The target is an ANTAR domain-containing protein from Streptomyces.

Target sequence: MAEVAELRARNTQLGRALASRPVIDQARGMVMALAPCSSERAWDLLVDVSQRCNLKLRYVAAALVATTKGEVLPDQVQRELGRALRRLHTADRR

Starting antibody Fv, numbered sequentially along each chain (H: marks heavy, L: light, and target residues have no prefix): VH: QVQLVQSGAEVKKPGASVKVSCKASGYIDEYDSIHWVRQAPGQGLEWMGYIYPESGRTKYNEKFKGKATMTSDTSASTAYMELSSLRSDDTAVYYCARELYSNDAFDYWGQGTTVTVSS VL: DIVMTQSPSTLSASVGDRVTITCKASQSISTDLAWYQQKPGKAPKLLISDASSLQSGVPSRFSGSGSGTEFTLTISSLQPDDFATYFCQQDPQTTDTFGQGTKLEIK

Structure prediction before any mutation:
């Protein structure tokens, strides 16, 4: 009884962690294509957007990936993403 | 599977600084963060901020900007929090905790570091 | 920032009692809520994530429920080891917020 419940809890936790990884990885890849930029810069951009929106990174990533299915970005995420992309392009131009 | 071990208790005078360490054993993913939480005597839990250890990116609770500085050393698997210009009301237990990015919960906590500031 | 309000602040109960602790969020957080147990002199311990998902090693007498703005932690039959302080935490924002805590005391 307790052993089965514990194994189920561990499996649930692991499954949730694995399911969340592809979303952030997908969003990171989208940013690499949009900019374009390196993987490291895409990570910094996503964290920057997350912090400025005060939304956890996985939610920002999910919103971005959902646009591939026709969903609209929340206004604040769209605004901060646009600002972050412009900052990235300005830094690259010199 | 992750264990967080913090540095030992500190007794400091007002005006000094202190640096608390939090060493992780086991794997910390690049998307996981290390958070710092304080608990003053007899009080609740107060979130101070976090660091992504691999990138060094941080976010601070506005209350602690200028007071706390969070850093990491990935080669030592260690996060640090430095408190500057200590005052008596900085006396508290300071915890580090891992946030697993997939569920945003603090699943592993350090044992706590007691910092006592007295004149 | 989202404000988390716990009730009651202190709860007296006897071994064997069914205990319910409530946490309210100032705005909807869906199911993004965690519960922690803390014993004197010890670090907090994660009990429940995502409102209802029980952590490995946590006894099945603990359960969580709720969504949106109201959440409960229930202990179905209180044991001596359960006398502690309980905290809720919201997690959809990058600025984490804890409830003020509920101290569960022996009657």
């Amino acid at each position: 009884m307790a052993e089965v419940a514990e194994l189920r809890a561990r499996n649930t936790q692991l499954g949730r962690a694995l399911a969340s990884r592809p979303v952030i990885d997908q969003a990171r890849g989208m940013v690499m294509a949009l900019a374009p930029c390196s993987s490291e810069r895409a990570w910094d951009l996503l964290v920057d957007v997350s912090q400025r929106c005060n939304l956890k990174l996985r939610y920002v990533a999910a919103a971005l990936v959902a646009t591939t299915k026709g969903e609209v970005l929340p206004d604040q995420v769209q605004r901060e993403l646009g600002r972050a992309l412009r900052r990235l392009h300005t830094a690259d131009r010199r | 599977q992750v264990q967080l071990v913090q540095s030992g208790a500190e007794v400091k005078k007002p005006g000094a600084s202190v640096k608390v360490s939090c060493k992780a054993s086991g794997y910390i993913d690049e998307y996981d963060s290390i958070h710092w939480v304080r608990q003053a005597p007899g009080q609740g839990l107060e979130w101070m901020g976090y660091i992504y250890p691999e990138s060094g990116r941080t976010k601070y609770n506005e209350k602690f900007k200028g007071k706390a500085t969070m850093t990491s050393d990935t080669s030592a698997s260690t996060a640090y929090m430095e408190l500057s210009s200590l005052r008596s009301d900085d006396t508290a237990v300071y915890y580090c905790a891992r946030e697993l990015y997939s569920n945003d919960a603090f699943d592993y906590w350090g044992q706590g570091t007691t910092v006592t500031v007295s004149s | 920032d989202i404000v988390m309000t716990q009730s009651p602040s202190t709860l007296s109960a006897s071994v064997g009692d069914r205990v319910t602790i409530t946490c309210k969020a100032s705005q909807s957080i869906s199911t993004d809520l965690a519960w922690y147990q803390q014993k004197p002199g010890k670090a907090p311990k994660l009990l429940i994530s995502d409102a209802s998902s029980l952590q490995s090693g946590v006894p099945s007498r603990f359960s969580g429920s709720g969504s949106g703005t109201e959440f409960t932690l229930t202990i179905s039959s209180l044991q001596p080891d359960d006398f502690a302080t309980y905290f809720c935490q919201q997690d959809p924002q990058t600025t984490d917020t804890f409830g003020q805590g509920t101290k569960l005391e022996i009657k």

All structures and binding effects described here were computed, and none was measured experimentally.

## Mutant 1: H:104

The swap of D to N at position H:104 improved predicted affinity over the starting design. In CDR-H3, the aspartate had rested against K56 and R58, forming a salt bridge with the latter. Asparagine touched both and hydrogen-bonded to R58, which gained a salt bridge to L:D50. With L:D32 already supplying negative charge, a neutral polar group may have suited this spot better. This mutant became the current lead.

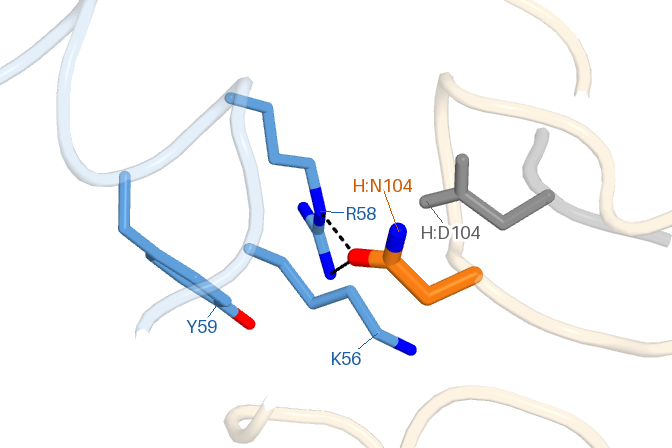
D to N at position H:104 near K56, R58 and Y59, with the old side chain gray, the new one orange and target residues blue. These views use one predicted model apiece and draw its polar contacts as dashes; some don't hold up in repeat predictions, and the text doesn't count them.

## Mutant 2: H:31

Carrying Y to W at position H:31, the binder was predicted to bind far worse than the current lead. The CDR-H1 tyrosine had lain against I24 and W43 while hydrogen-bonding to D25 and R28. The mutant could not be placed reliably, but a larger ring without a hydroxyl probably fitted poorly. Tyrosine stayed.

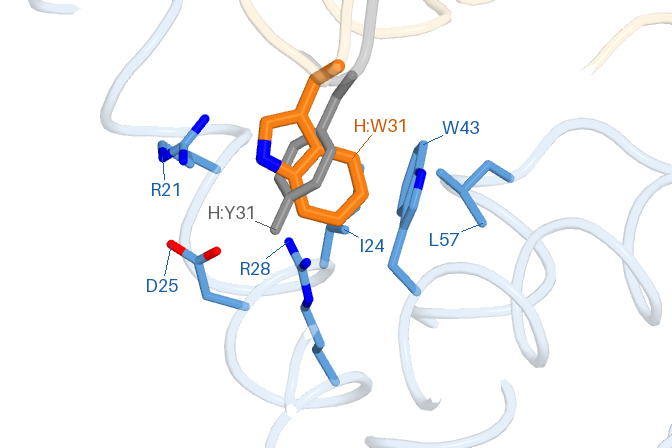
Y to W at position H:31, overlaid on the earlier pose near I24, D25, R28 and W43.

## Mutant 3: L:32

D to S at position L:32 was worth a look because it did not move predicted binding. In CDR-L1, serine kept the hydrogen bond to Y59 but gave up packing against it, along with a salt bridge to R58. Those lost contacts appeared dispensable, although the lead kept aspartate.

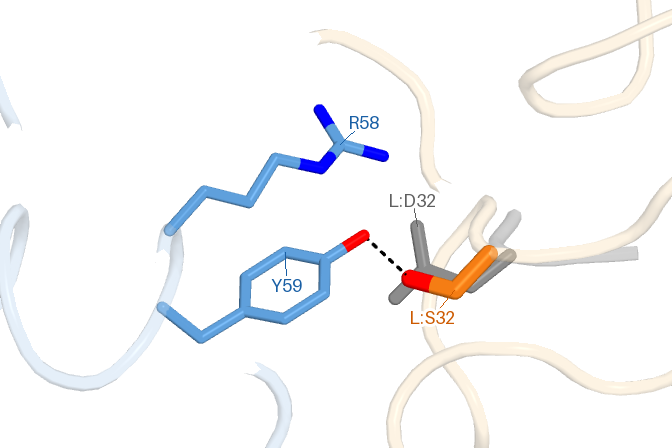
D to S at position L:32, beside R58 and Y59.

## Mutant 4: H:104

N to I at position H:104 left the modelled hold on the target looser than the current lead's. Isoleucine packed against K56 and Y59 but could not make asparagine's hydrogen bond to R58, suggesting that polarity mattered here. Asparagine was retained.

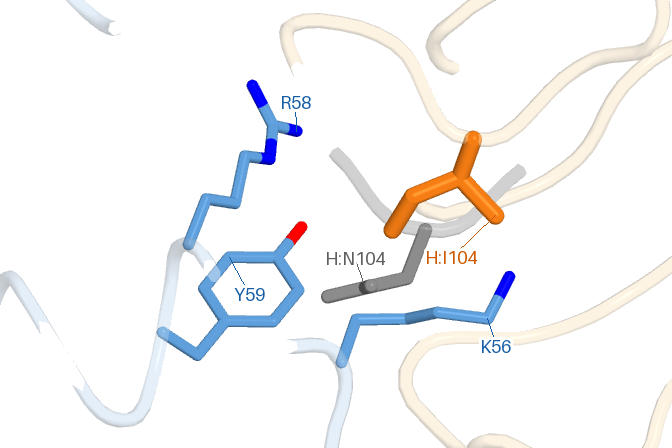
N to I at position H:104, beside K56, R58 and Y59.

## Mutant 5: H:101 and L:91

When Y to W at position H:101 and D to T at position L:91 were introduced, the predicted complex was tighter. In the current lead, the CDR-H3 tyrosine had touched only I24, whereas the broader tryptophan also reached P22 and R58. In CDR-L3, L:91 kept its backbone hydrogen bond to K56. The added packing was a plausible cause, but neither swap was tested alone. Both were carried forward in the new lead.

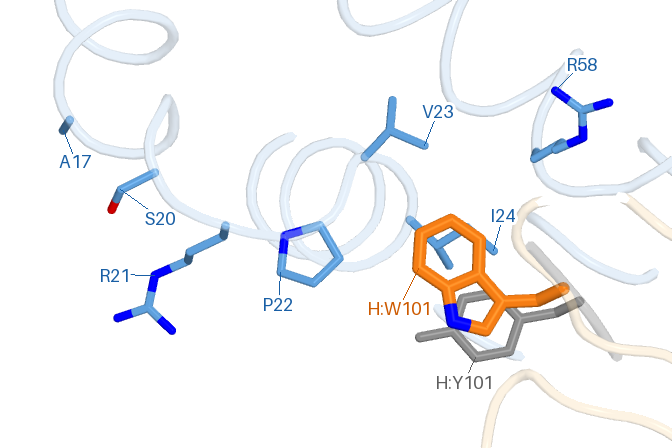
Y to W at position H:101, with target residues including P22, I24 and R58.

## Mutant 6: H:57

When R to S at position H:57 was introduced into the current lead, predicted binding was essentially unchanged. The CDR-H2 arginine had formed a salt bridge with D44, hydrogen-bonded to Q51 and the D44 backbone, and leaned on V47. Serine merely grazed V47, so the contacts did not explain the tolerance. The lead kept arginine.

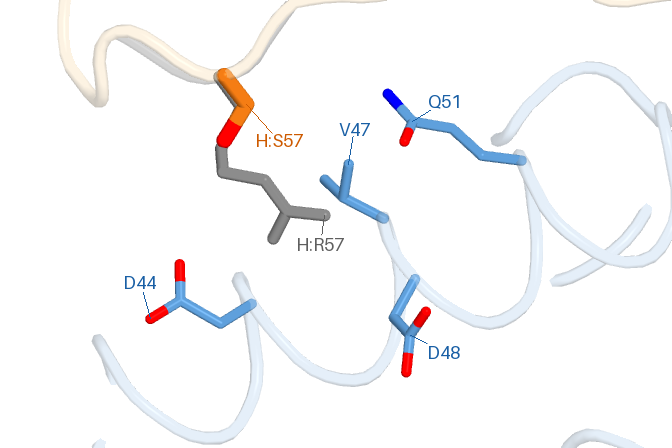
R to S at position H:57, near D44, V47 and Q51.

## Mutant 7: H:104 and L:92

N to S at position H:104, together with P to L at position L:92, brought no real departure from the current lead's predicted affinity. Serine preserved the K56 contact and the hydrogen bond to R58. Leucine, in CDR-L3, kept the backbone bond to K56 and added packing against L55 and Y59. Meanwhile, R58 lost its bonds to H:S102 and L:D50, and the L:T91 backbone switched from K56 to R58. Gains and losses may have cancelled, and neither swap was kept.

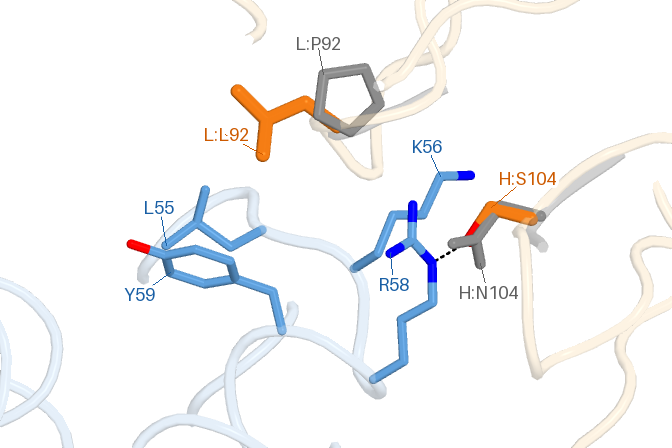
N to S at position H:104 and P to L at position L:92, near L55, K56, R58 and Y59.

## Mutant 8: H:31 and H:52

Carrying Y to R at position H:31 and Y to I at position H:52, the binder was severely impaired in predicted binding. Both tyrosines had contacted W43, with H:Y31 also engaging I24, D25 and R28, and H:Y52 of CDR-H2 covering V47. No trustworthy pose emerged. Lost aromatic packing was a likely cause, though the blame could not be divided. The pair was dropped.

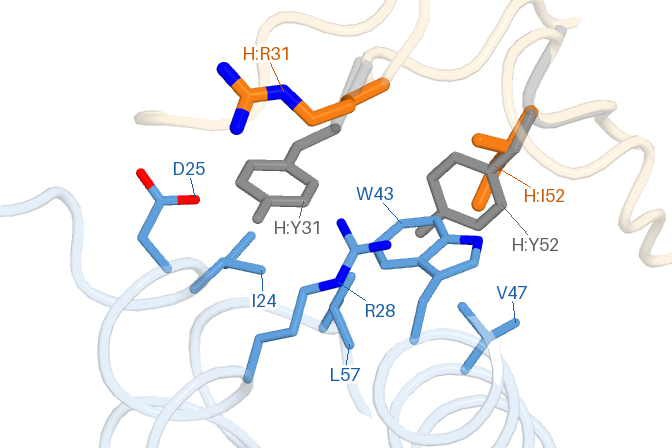
Y to R at position H:31 and Y to I at position H:52, overlaid on the earlier pose near D25, R28, W43 and V47.

## Mutant 9: L:91

T to W at position L:91 deserved attention because it greatly impaired predicted binding. Threonine's backbone bond to K56 disappeared, and tryptophan only brushed K56, R58 and Y59. The salt bridges from L:D32 and L:D50 to R58 also went, as did the L:Q93 backbone bond to K56. The bulky ring probably displaced its neighbours, and threonine stayed.

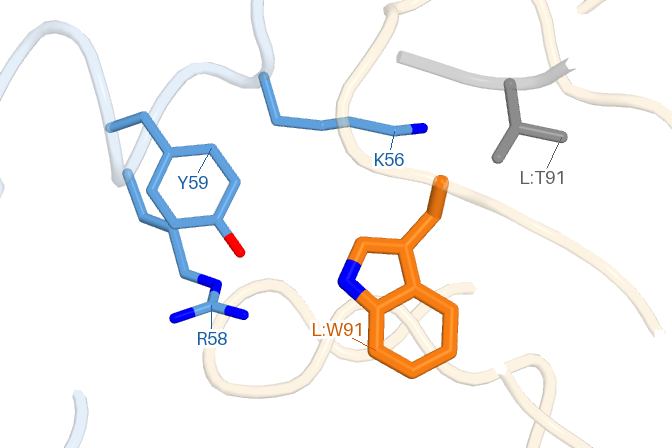
T to W at position L:91, beside K56, R58 and Y59.

## Mutant 10: H:103

N to Y at position H:103 left the computed hold about as it was. Both residues made only glancing contact with R58, suggesting a peripheral role for this CDR-H3 side chain. The L:D50 salt bridge to R58 was lost without evident cost. The swap was not adopted.

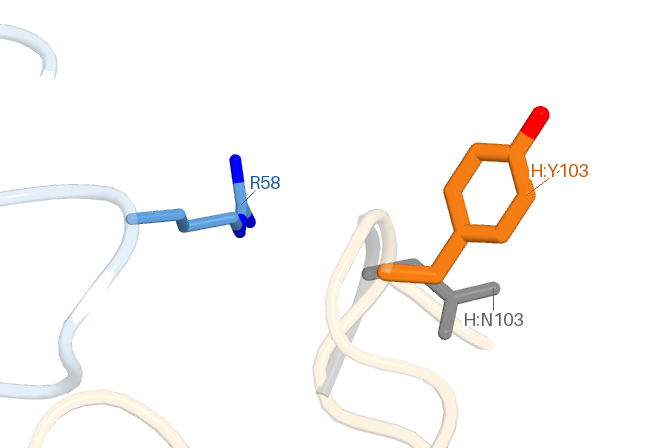
N to Y at position H:103, beside R58.

## Mutant 11: H:31 and H:52

When Y to N at position H:31 and Y to E at position H:52 were introduced, the predicted complex was far weaker, and its geometry was uncertain. Smaller polar side chains presumably could not replace the rings against I24, W43 and V47, though their separate effects remained unknown. Both tyrosines were retained.

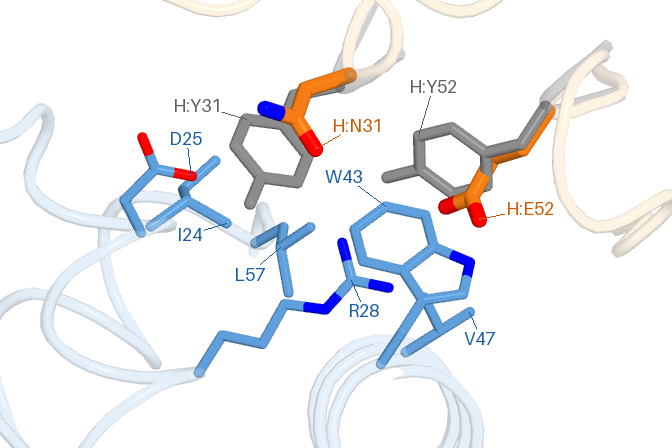
Y to N at position H:31 and Y to E at position H:52, overlaid on the earlier pose near I24, W43 and V47.

## Mutant 12: H:57 and L:91

With R to E at position H:57 and T to V at position L:91 placed in the current lead, predicted binding was greatly weakened. Glutamate still contacted V47 and Q51 but lost D44, while valine kept the backbone bond to K56. The binder shifted: H:Y50 and H:K59 lost hydrogen bonds to Q51, H:Y52 left V47, and new contacts formed with P22, K56 and L57. Repulsion between glutamate and D44 was plausible, but valine could also have contributed. Neither swap was kept.

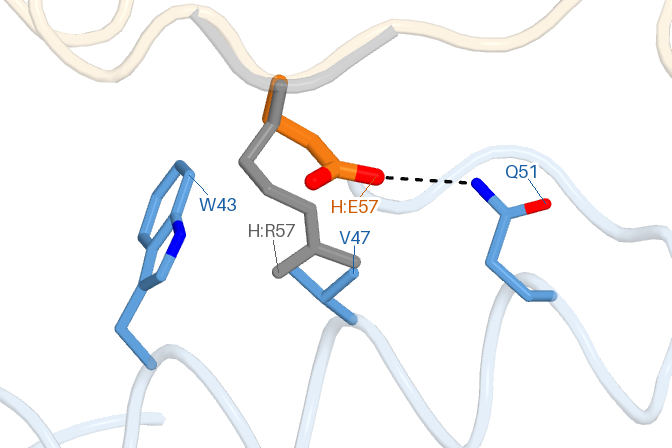
R to E at position H:57 near W43, V47 and Q51, with the old binder overlaid on the new pose.

## Mutant 13: L:93

Q to G at position L:93 brought a decline in predicted affinity from the current lead. Its backbone bond to K56 survived, but glutamine's packing against N54 did not. L:T94 traded K56 for Q51 and N54, and K56 also lost its packing with H:E99 and its bond to L:T91. Glycine may have made CDR-L3 too flexible, and glutamine stayed.

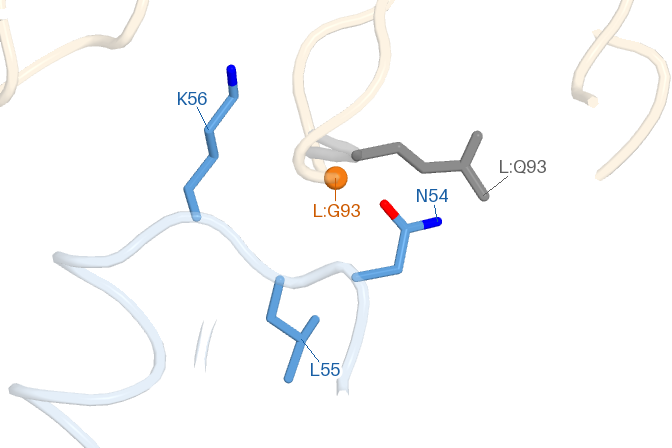
Q to G at position L:93 near N54, L55 and K56, with the old binder overlaid on the new pose.

## Mutant 14: L:92

Carrying P to L at position L:92 alone, the binder roughly matched the current lead in predicted binding. Leucine retained proline's backbone bond to K56 and reached L55 and Y59, but L:T91 and L:Q93 lost their backbone bonds to K56. The exchange seemed about even, and proline remained.

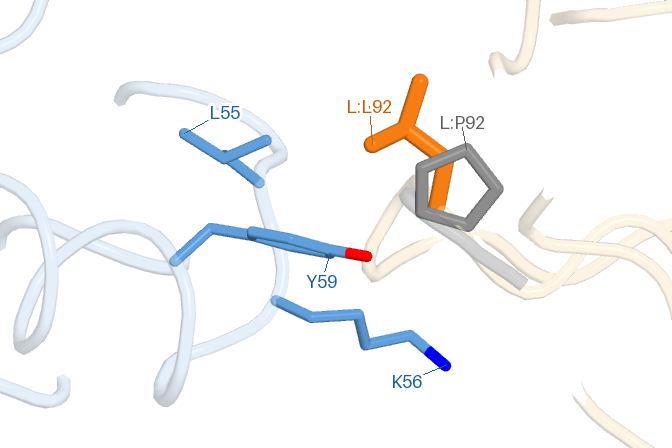
P to L at position L:92, beside L55, K56 and Y59.

## Mutant 15: H:102

S to N at position H:102 was instructive because it scarcely moved predicted binding. This CDR-H3 position went from a backbone hydrogen bond with R58 to a faint contact, and L:D50 lost its salt bridge to R58. Neither bond appeared essential. The lead kept serine.

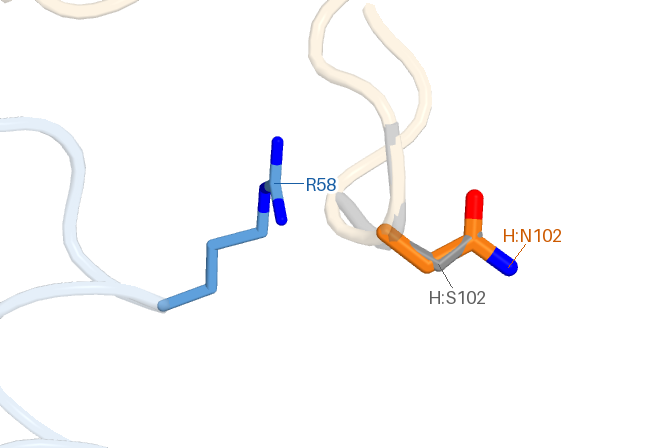
S to N at position H:102, beside R58.

## Mutant 16: H:55

S to Y at position H:55 left the modelled grip much like the current lead's. In CDR-H2, serine's hydrogen bond to W43 gave way to packing against that ring and a hydrogen bond to R28, while L:T95 stopped packing against N54. The changes apparently balanced, and the swap was not kept.

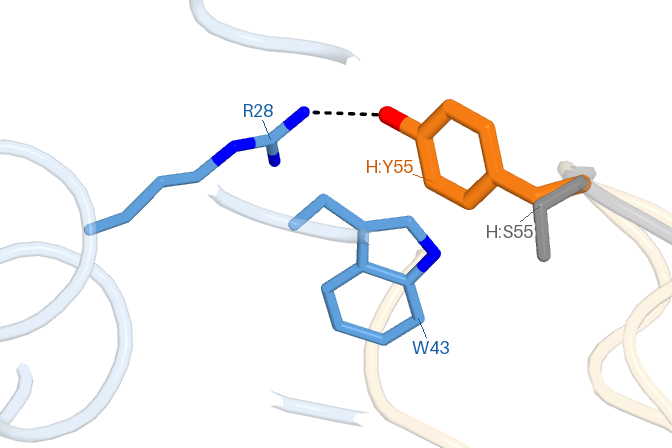
S to Y at position H:55, beside R28 and W43.

## The final design and the target's preferences

The best design overall was mutant 5, predicted to bind far better than the start. It carried D to N at position H:104, Y to W at position H:101 and D to T at position L:91.

Final sequence: VH: QVQLVQSGAEVKKPGASVKVSCKASGYIDEYDSIHWVRQAPGQGLEWMGYIYPESGRTKYNEKFKGKATMTSDTSASTAYMELSSLRSDDTAVYYCARELWSNNAFDYWGQGTTVTVSS VL: DIVMTQSPSTLSASVGDRVTITCKASQSISTDLAWYQQKPGKAPKLLISDASSLQSGVPSRFSGSGSGTEFTLTISSLQPDDFATYFCQQTPQTTDTFGQGTKLEIK

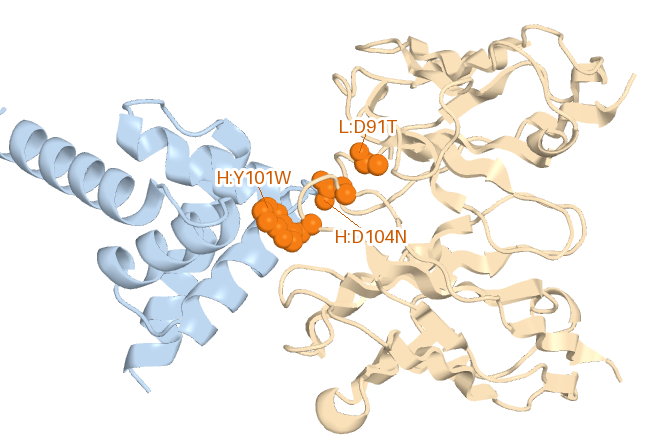
The final complex, with the target pale blue, the binder pale orange and side chains differing from the start as orange spheres.

Against I24, D25, R28, W43 and V47, the predictions favored keeping tyrosines at H:31 and H:52, although H:52 was never varied alone. Beside K56 and R58, they favored a neutral hydrogen-bonding residue at H:104. Tryptophan at H:101 and compact threonine at L:91 were favored as a pair, and glutamine was preferred to glycine at L:93, where CDR-L3 followed N54 to K56. Positions L:32, L:92, H:55, H:102 and H:103 tolerated the swaps tried, and H:57 tolerated serine.

The predictions argued against tryptophan at H:31 or L:91, isoleucine at H:104, and replacing H:Y31 and H:Y52 together. They also disfavored glutamate at H:57, near D44, at least in combination with valine at L:91.